# Substitutions in a minibinder against an Exiguobacterium YdhG-like protein

The target was the YdhG-like domain-containing protein from Exiguobacterium.

Target sequence: MSDPPKTGPTEQSVDAFIAQVEPPQRQADGITLRQFFEDVTGYEAVLWGSSLIGYGAYHYRYASGREGDSFYVGFSPRKTNLVLYLALGEDDISERLLTTLGTYRRGKSCIYVKKLTDIDLDVLRAMIEHSIHTLKTIYPS

Starting binder sequence: EDILDLEKTKERVRKRGEEYYKAASEIREEMADKAEKGSEEYYDIKNRIMQFNVFFHQYKKRKAKQ

Here is the predicted structure of the unmutated complex.
């Protein structure tokens, strides 16, 4: 893999990162989610920043001329939570998925899940698929 | 910060319209530019901007149908 731009994905190994995750239950969920996201999206896991495991990439250009890259969807296995990065709006599909996902807490730009057994993975699959569709509509490339 | 709050932004866009959204977007873009590129703060701001863009895209779509 070539070196990513400073504002893009890193060369760091996702497997190496997950191997260091604490506690063991978070690490186990991280292993499961890494593969789950790959299976659903068809993209390989890539580490963005220090702890964000992202899938796919899109390019954005702001009206100001500022531009960069971001991942479509991803997650971060943190000490106290799994953090999910999805693109869900106020559309009926997004709202239905959020009401059926299970037990979680909504963050400002993410979803906090204590453990994978708290949520329905079939619903999560649909949320991932819907997020990518939404982003491809907004950021075609 | 208040400008990065999604629910407050939605409220203001509904009351003040697209011009508010455009003005607020420039401020958020500047905040992202000032953050260290590649940092967790940088990605947090970018994820919030993405959420605002999803909201605004849907807001415009609904307004066009009315």
């Amino acid at each position: 893999m070539s070196d990513p731009p400073k504002t893009g994905p890193t060369e760091q190994s996702v497997d190496a990162f997950i191997a260091q995750v604490e506690p063991p239950q978070r690490q186990a969920d991280g292993i499961t989610l890494r593969q789950f996201f790959e299976d659903v999206t068809g993209y390989e896991a890539v580490l963005w920043g220090s702890s964000l495991i992202g899938y796919g990439a899109y390019h954005y250009r702001y009206a100001s001329g500022r531009e960069g890259d971001s991942f479509y969807v991803g997650f971060s296995p943190r000490k106290t939570n799994l953090v999910l990065y999805l693109a869900l709006g106020e559309d009926d599909i997004s709202e239905r998925l959020l009401t059926t996902l299970g037990t979680y807490r909504r963050g400002k730009s993410c979803i906090y899940v204590k453990k994978l057994t708290d949520i329905d993975l079939d619903v999560l699959r649909a949320m991932i698929e819907h997020s990518i569709h939404t982003l491809k509509t907004i950021y075609p490339s | 910060e208040d400008i990065l709050d999604l629910e407050k932004t939605k409220e203001r866009v509904r009351k003040r319209g697209e011009e508010y959204y455009k003005a607020a977007s420039e401020i958020r873009e500047e905040m992202a530019d000032k953050a260290e590129k590649g940092s967790e703060e940088y990605y947090d701001i970018k994820n919030r901007i993405m959420q605002f863009n999803v909201f605004f895209h849907q807001y415009k779509k609904r307004k066009a149908k009315q």

All structures and binding outcomes described here were predicted by computation, and none came from an assay.

## Trial 1

The substitutions p.Glu40Thr and p.Arg62Asn, both in binder helix 3, scored below the starting design, which served as the first reference. Binder Glu40 had no stable target contact, and Thr40 only grazed target Arg78. Neutral Asn62 gave up the salt bridge from binder Arg62 to target Glu90, and binder Phe55 and Gln58 also lost their contacts there. That loss was a plausible cause, although neither substitution was tested alone.

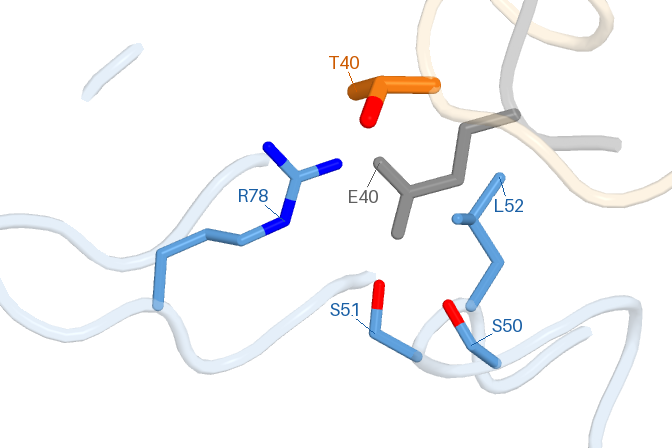
Substitution p.Glu40Thr, with the old side chain in gray, the new one in orange and target Ser50, Ser51, Leu52 and Arg78 in blue. Dashes in these pictures mark polar contacts in a single prediction; some don't hold up in repeat predictions, and the text doesn't count them.

## Trial 2

In helix 3, p.Phe55Gly was predicted to weaken binding. The ring of binder Phe55 had rested against target Glu90, and glycine offered nothing in its place. Glycine's flexibility may also have destabilized the helix.

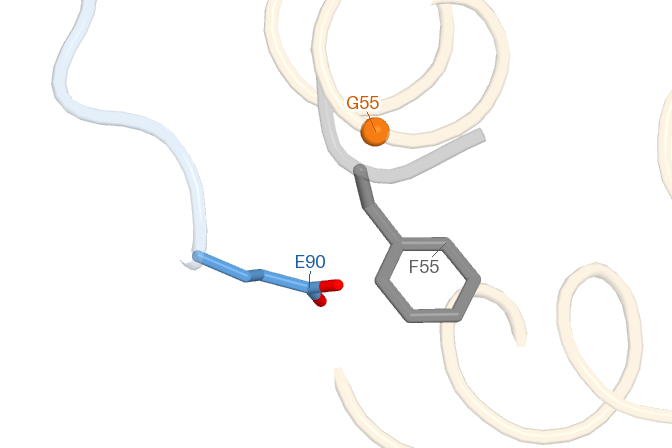
Substitution p.Phe55Gly beside target Glu90.

## Trial 3

Combining p.Asn47Glu and p.Phe55Arg in helix 3 gave a far poorer predicted binder. In the reference, binder Asn47 lay against target Tyr85 and Ser109, and binder Phe55 against target Glu90. The variant could not be placed reliably on the target, so the effect of either new charge remained unclear.

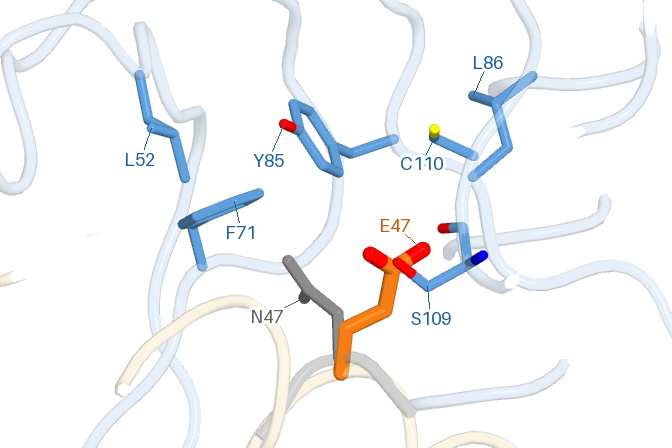
Substitution p.Asn47Glu overlaid on the reference pose, near target Tyr85, Leu86, Ser109 and Cys110.

## Trial 4

The helix 3 substitution p.Met50Arg was predicted to strengthen binding and was carried forward. Binder Met50 had made nonpolar contacts with target Ala87 and Leu135. Arg50 still lay against Leu135 and added hydrogen bonds to target Tyr58 and the backbone of target Phe71 and Tyr72. Its long aliphatic stem and polar tip appeared compatible with this mixed surface.

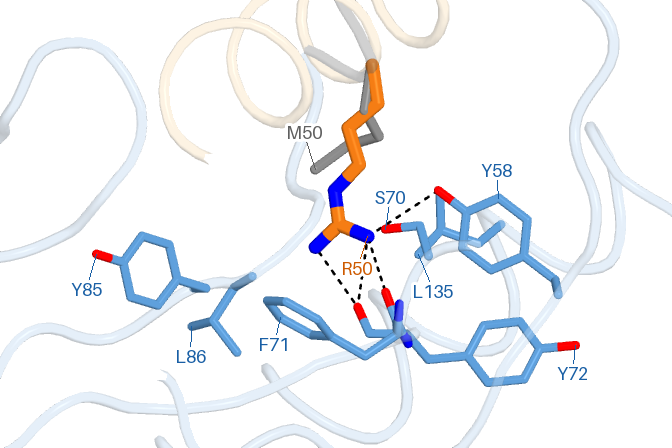
Substitution p.Met50Arg among target Tyr58, Phe71, Tyr72 and Leu135.

## Trial 5

With p.Tyr43Phe and p.Asn47Gln in helix 3, the design was expected to be a stronger binder and became the reference. Binder Phe43 kept the tyrosine's contacts with target Trp48, Gly49 and Leu52 and added target Thr7 and Phe71, suggesting that this largely nonpolar patch suited a ring without a hydroxyl. The longer binder Gln47 stayed against target Tyr85, reached target Ser109 and Cys110, and hydrogen-bonded to the target backbone at Leu86 and Ser109. Either substitution could have supplied the gain.

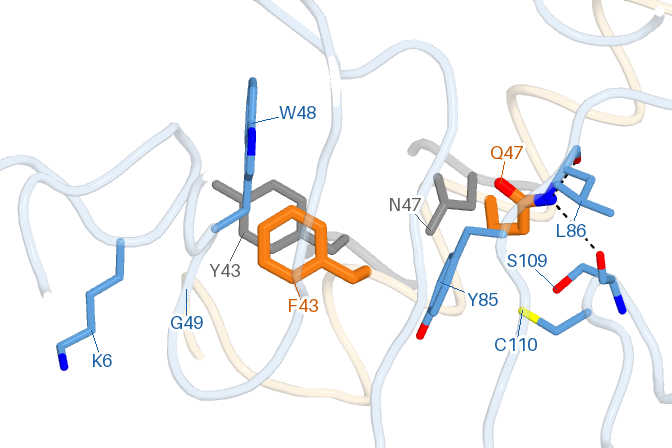
Substitutions p.Tyr43Phe and p.Asn47Gln with target Trp48, Gly49, Tyr85, Leu86 and Ser109.

## Trial 6

Together, p.Tyr42Arg and p.Gln58Leu in helix 3 were predicted to impair binding. Binder Tyr42 had packed against target Thr7, which arginine scarcely reached. Binder Leu58 touched target Gly89 and Asp91 but could not reproduce glutamine's hydrogen bonds to target Asp91 and the Glu90 backbone. A nonpolar side chain probably suited this acidic loop less well.

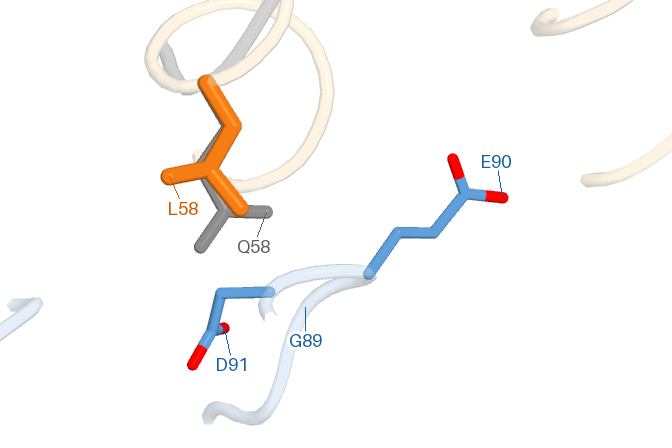
Substitution p.Gln58Leu beside target Gly89, Glu90 and Asp91.

## Trial 7

The substitution p.Gly38Lys, in the loop before helix 3, scored far below the reference. Binder Gly38 had formed a backbone-to-backbone hydrogen bond with target Ser50, whereas the variant had no dependable bound arrangement. The loop may have needed glycine's small size or conformational freedom to approach the target.

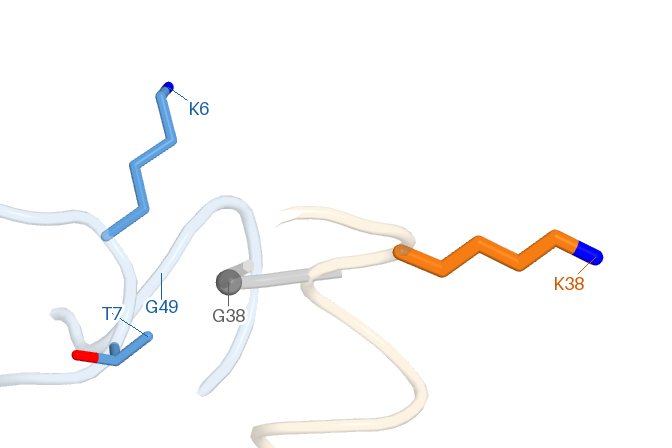
Substitution p.Gly38Lys superimposed on the reference pose, with target Lys6, Thr7 and Gly49.

## Trial 8

The helix 3 pair p.Arg50Met and p.Asn53Pro was predicted to weaken binding greatly. Binder Arg50 had bonded to the target backbone at Phe71 and Tyr72, while binder Asn53 only brushed target Tyr62, Ile138 and Tyr139. No trustworthy complex emerged for the variant. Proline, which lacks a backbone amide hydrogen, may have disrupted the main interface helix.

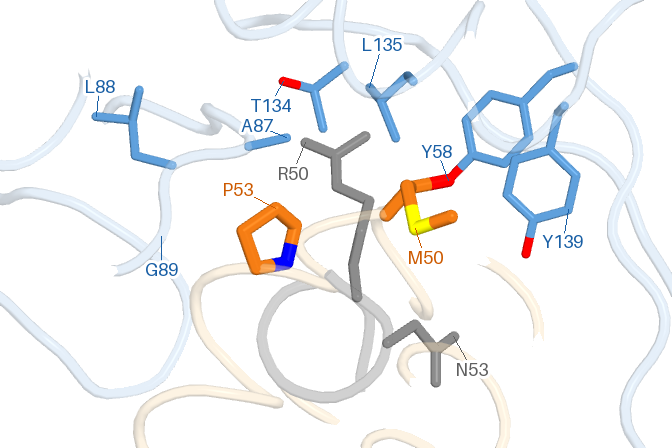
Substitutions p.Arg50Met and p.Asn53Pro with target Tyr58, Ala87, Leu135 and Tyr139.

## Trial 9

A much poorer predicted binder resulted from p.Glu26Tyr in helix 2 with p.Gly38Lys in the loop. At binder position 26, a hydrogen bond to target Ser64 and a salt bridge to target Arg66 gave way to packing against target Ala63. Binder Lys38 lacked glycine's bond to target Ser50, and the binder shifted. Since p.Gly38Lys alone had been very damaging, the tyrosine's share could not be judged.

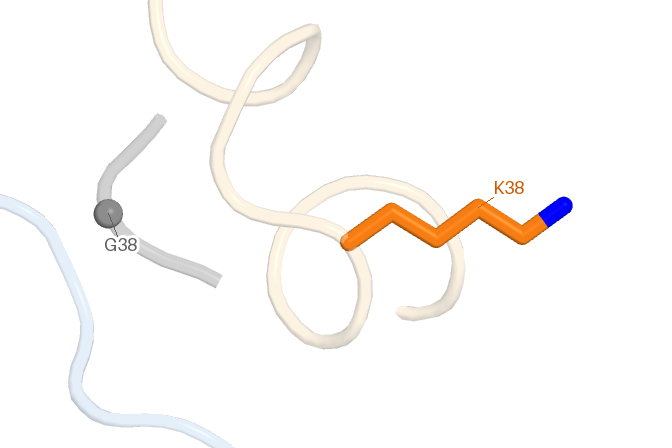
Substitution p.Gly38Lys with the reference binder laid onto the new pose and no target residue near enough to draw.

## Trial 10

Alone, the reversion p.Arg50Met left predicted binding about unchanged, and the reference kept arginine. Binder Met50 lost the bonds to the target backbone but packed against target Ala87 and Leu135, while polar contacts rearranged elsewhere. Arginine's earlier advantage thus seemed to depend on the surrounding design. The result also implicated the proline in trial 8.

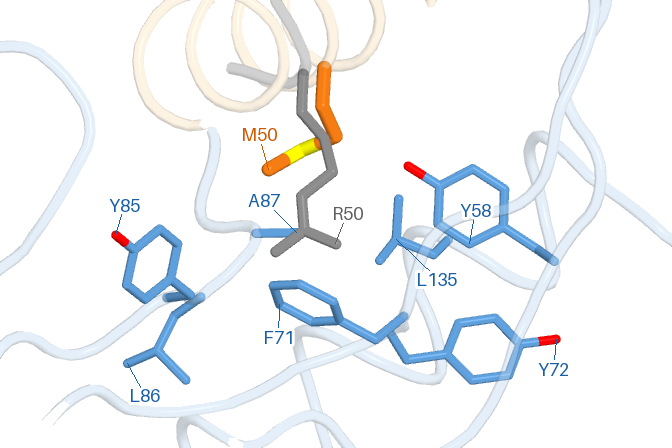
Substitution p.Arg50Met among target Phe71, Tyr72, Ala87 and Leu135.

## Trial 11

The variant with p.Tyr42Gln and p.Asp44Glu, early in helix 3, was expected to be a weaker binder. Binder Gln42 retained little of the tyrosine's packing against target Thr7. Binder Glu44 hydrogen-bonded to target Ser109, replacing aspartate's salt bridge to target Arg78 and hydrogen bond to target Tyr85. The extra methylene may have misplaced the carboxylate, though the lost ring could also have mattered.

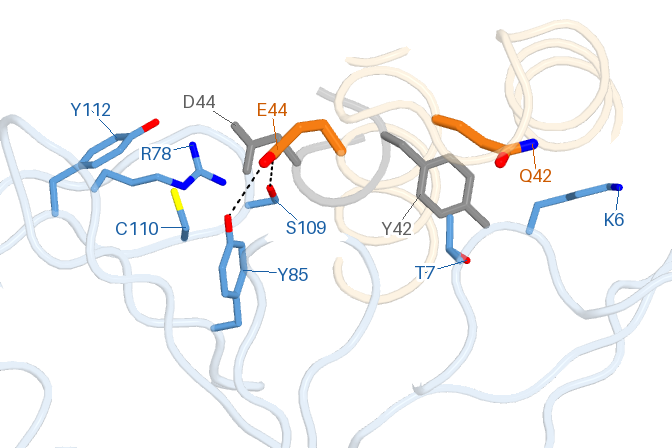
Substitutions p.Asp44Glu and p.Tyr42Gln with target Thr7, Arg78, Tyr85 and Ser109.

## Trial 12

The loop substitution p.Lys37Trp scored below the reference. Binder Lys37 had rested on target Thr7, whereas tryptophan lay along target Pro4, Pro5 and Lys6 and hydrogen-bonded to the Pro5 backbone. Meanwhile, binder Asp44 traded target Arg78 and Tyr85 for Ser109, an exchange also seen in trial 11. The new contacts near the target's amino terminus apparently did not offset these losses.

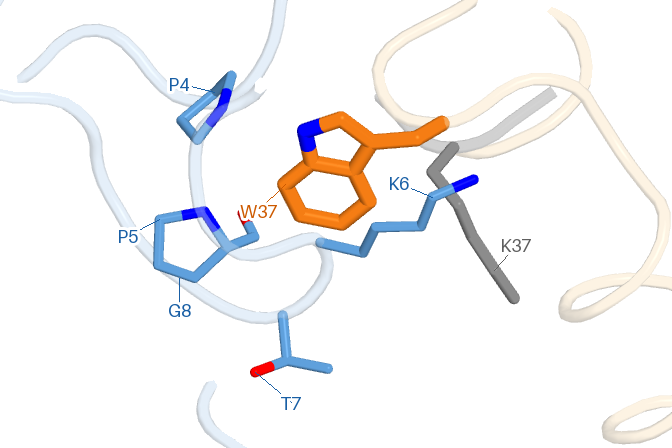
Substitution p.Lys37Trp beside target Pro4, Pro5, Lys6 and Thr7.

## Trial 13

Introducing p.Glu29Asp in helix 2 and p.Phe55Asp in helix 3 was predicted to impair binding severely. The shorter binder Asp29 still touched target Tyr62 and Arg66 but lost the hydrogen bond to Tyr62. Binder Asp55 put a negative charge beside target Glu90, where the ring had packed. Repulsion probably contributed, alongside the loss of binder Glu26's bonds to target Ser64 and Arg66.

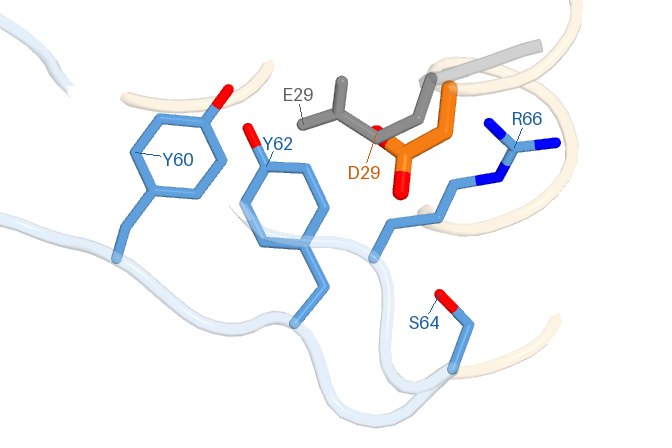
Substitution p.Glu29Asp with target Tyr60, Tyr62, Ser64 and Arg66.

## Trial 14

The helix 2 substitutions p.Ser25Val and p.Arg28Leu were predicted to improve binding, and both entered the reference. Their own contacts explained little: binder Ser25 had grazed target Tyr62, Val25 grazed target Ser64, and neither residue at binder position 28 engaged the target consistently. Elsewhere, binder Ile49 and Asn53 gained packing against target Tyr62, and binder Val54 against target Ile138, although binder Glu26 and Glu29 lost hydrogen bonds. The nonpolar pair may have acted indirectly, by adjusting how the helices sat together.

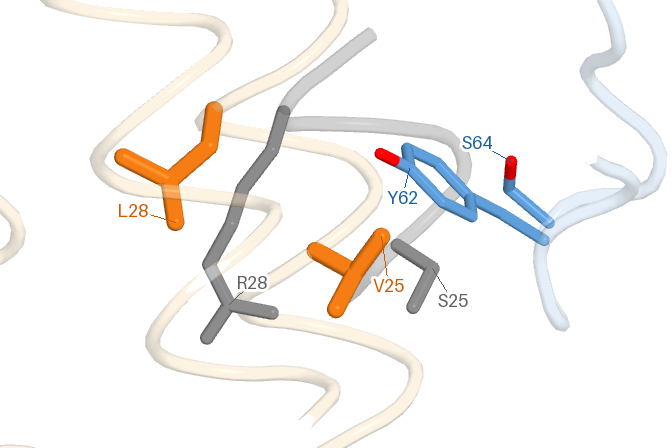
Substitutions p.Ser25Val and p.Arg28Leu with target Tyr62 and Ser64.

## Trial 15

In helix 1, p.Glu7Asp scored about level with the reference and was not retained. Binder Glu7 had sat near the like charge of target Glu90, while the shorter aspartate made no lasting contact. That apparent repulsion therefore seemed to cost little.

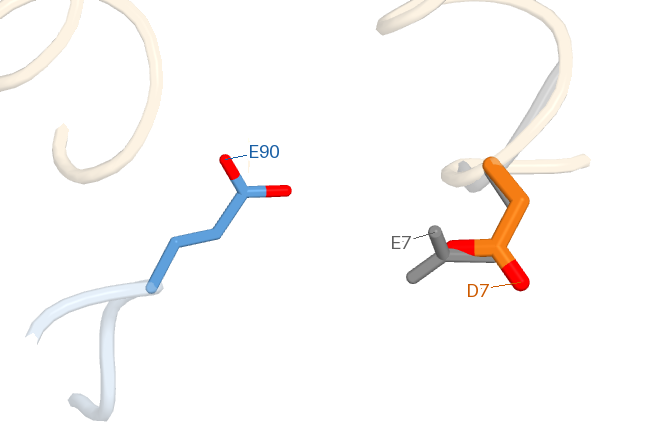
Substitution p.Glu7Asp with target Glu90.

## Trial 16

Pairing p.Phe43Asn with p.Lys46Gln in helix 3 produced a poorer predicted binder. Of the target patch covered by binder Phe43, including Trp48 and Phe71, the small polar asparagine kept only Leu52. Binder Gln46 lost lysine's hydrogen bond to target Tyr60. Either loss could have accounted for the outcome.

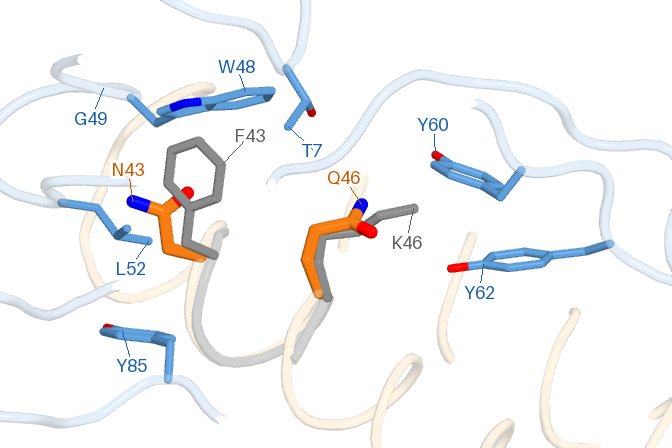
Substitutions p.Phe43Asn and p.Lys46Gln with target Thr7, Trp48, Leu52 and Tyr60.

## Trial 17

The charge reversals p.Glu29Lys in helix 2 and p.Lys46Glu in helix 3 were predicted to weaken binding. Binder Lys29 lay against target Tyr62 and forfeited glutamate's salt bridge to target Arg66. Binder Glu46 hardly reached target Tyr60, the lysine's hydrogen-bond partner. Net charge was unchanged, suggesting that the placement of the charges mattered.

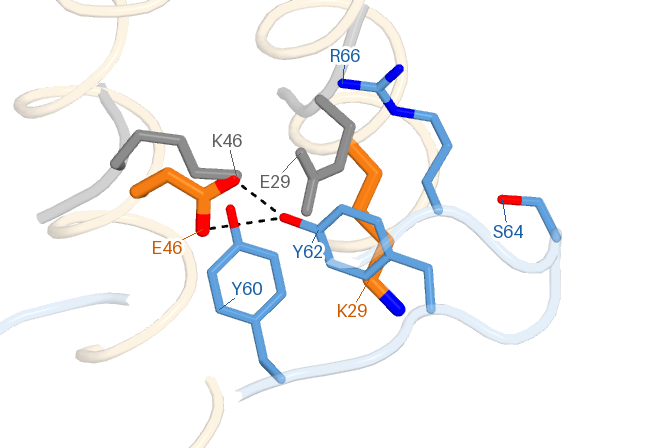
Substitutions p.Lys46Glu and p.Glu29Lys with target Tyr60, Tyr62, Ser64 and Arg66.

## Trial 18

With p.Leu4Ala near the amino terminus and p.Gln47Ala in helix 3, the design was expected to be a weaker binder. Binder Ala4 lost leucine's packing against target Lys108. Binder Ala47 touched only target Tyr85, without glutamine's bonds to the target backbone at Leu86 and Ser109. Both truncations removed contacts, and their effects were not separable.

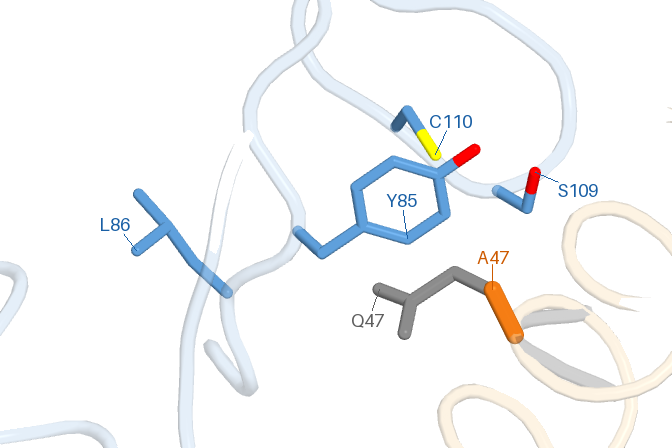
Substitution p.Gln47Ala with target Tyr85, Leu86, Ser109 and Cys110.

## Final design and predicted preferences

The best design came from trial 14 and carried p.Ser25Val, p.Arg28Leu, p.Tyr43Phe, p.Asn47Gln and p.Met50Arg. It was a far better predicted binder than the starting design, and its interface was modelled with confidence.

Final binder sequence: EDILDLEKTKERVRKRGEEYYKAAVEILEEMADKAEKGSEEYFDIKQRIRQFNVFFHQYKKRKAKQ

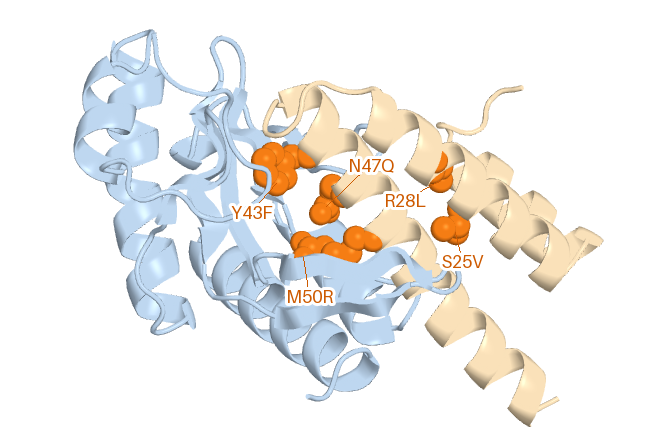
The final complex, with the target in pale blue, the binder in pale orange and side chains that differ from the start as orange spheres.

The predictions favored an interface built on binder helix 3, although much of the evidence came from paired substitutions. At its center, they favored a nonpolar ring at binder position 43 against target Trp48, Leu52 and Phe71, and a glutamine at binder position 47 reaching the target backbone. Binder position 50 accepted arginine or methionine once those were in place.

Around this center, the favored binder kept Tyr42 against target Thr7, Asp44 paired with target Arg78, Lys46 bonded to target Tyr60, and Glu29 paired with target Arg66. The target's acidic Glu90 and Asp91 loop was best met by binder Phe55, a hydrogen-bonding Gln58, and the positive charges of binder Arg62 and the untested Lys10 and Arg14. Nonpolar residues at binder positions 25 and 28 were favored as a pair.

The predictions argued against replacing binder Gly38 with lysine or Lys37 with tryptophan, placing proline or glycine within helix 3, and putting an acid at binder position 55 beside target Glu90.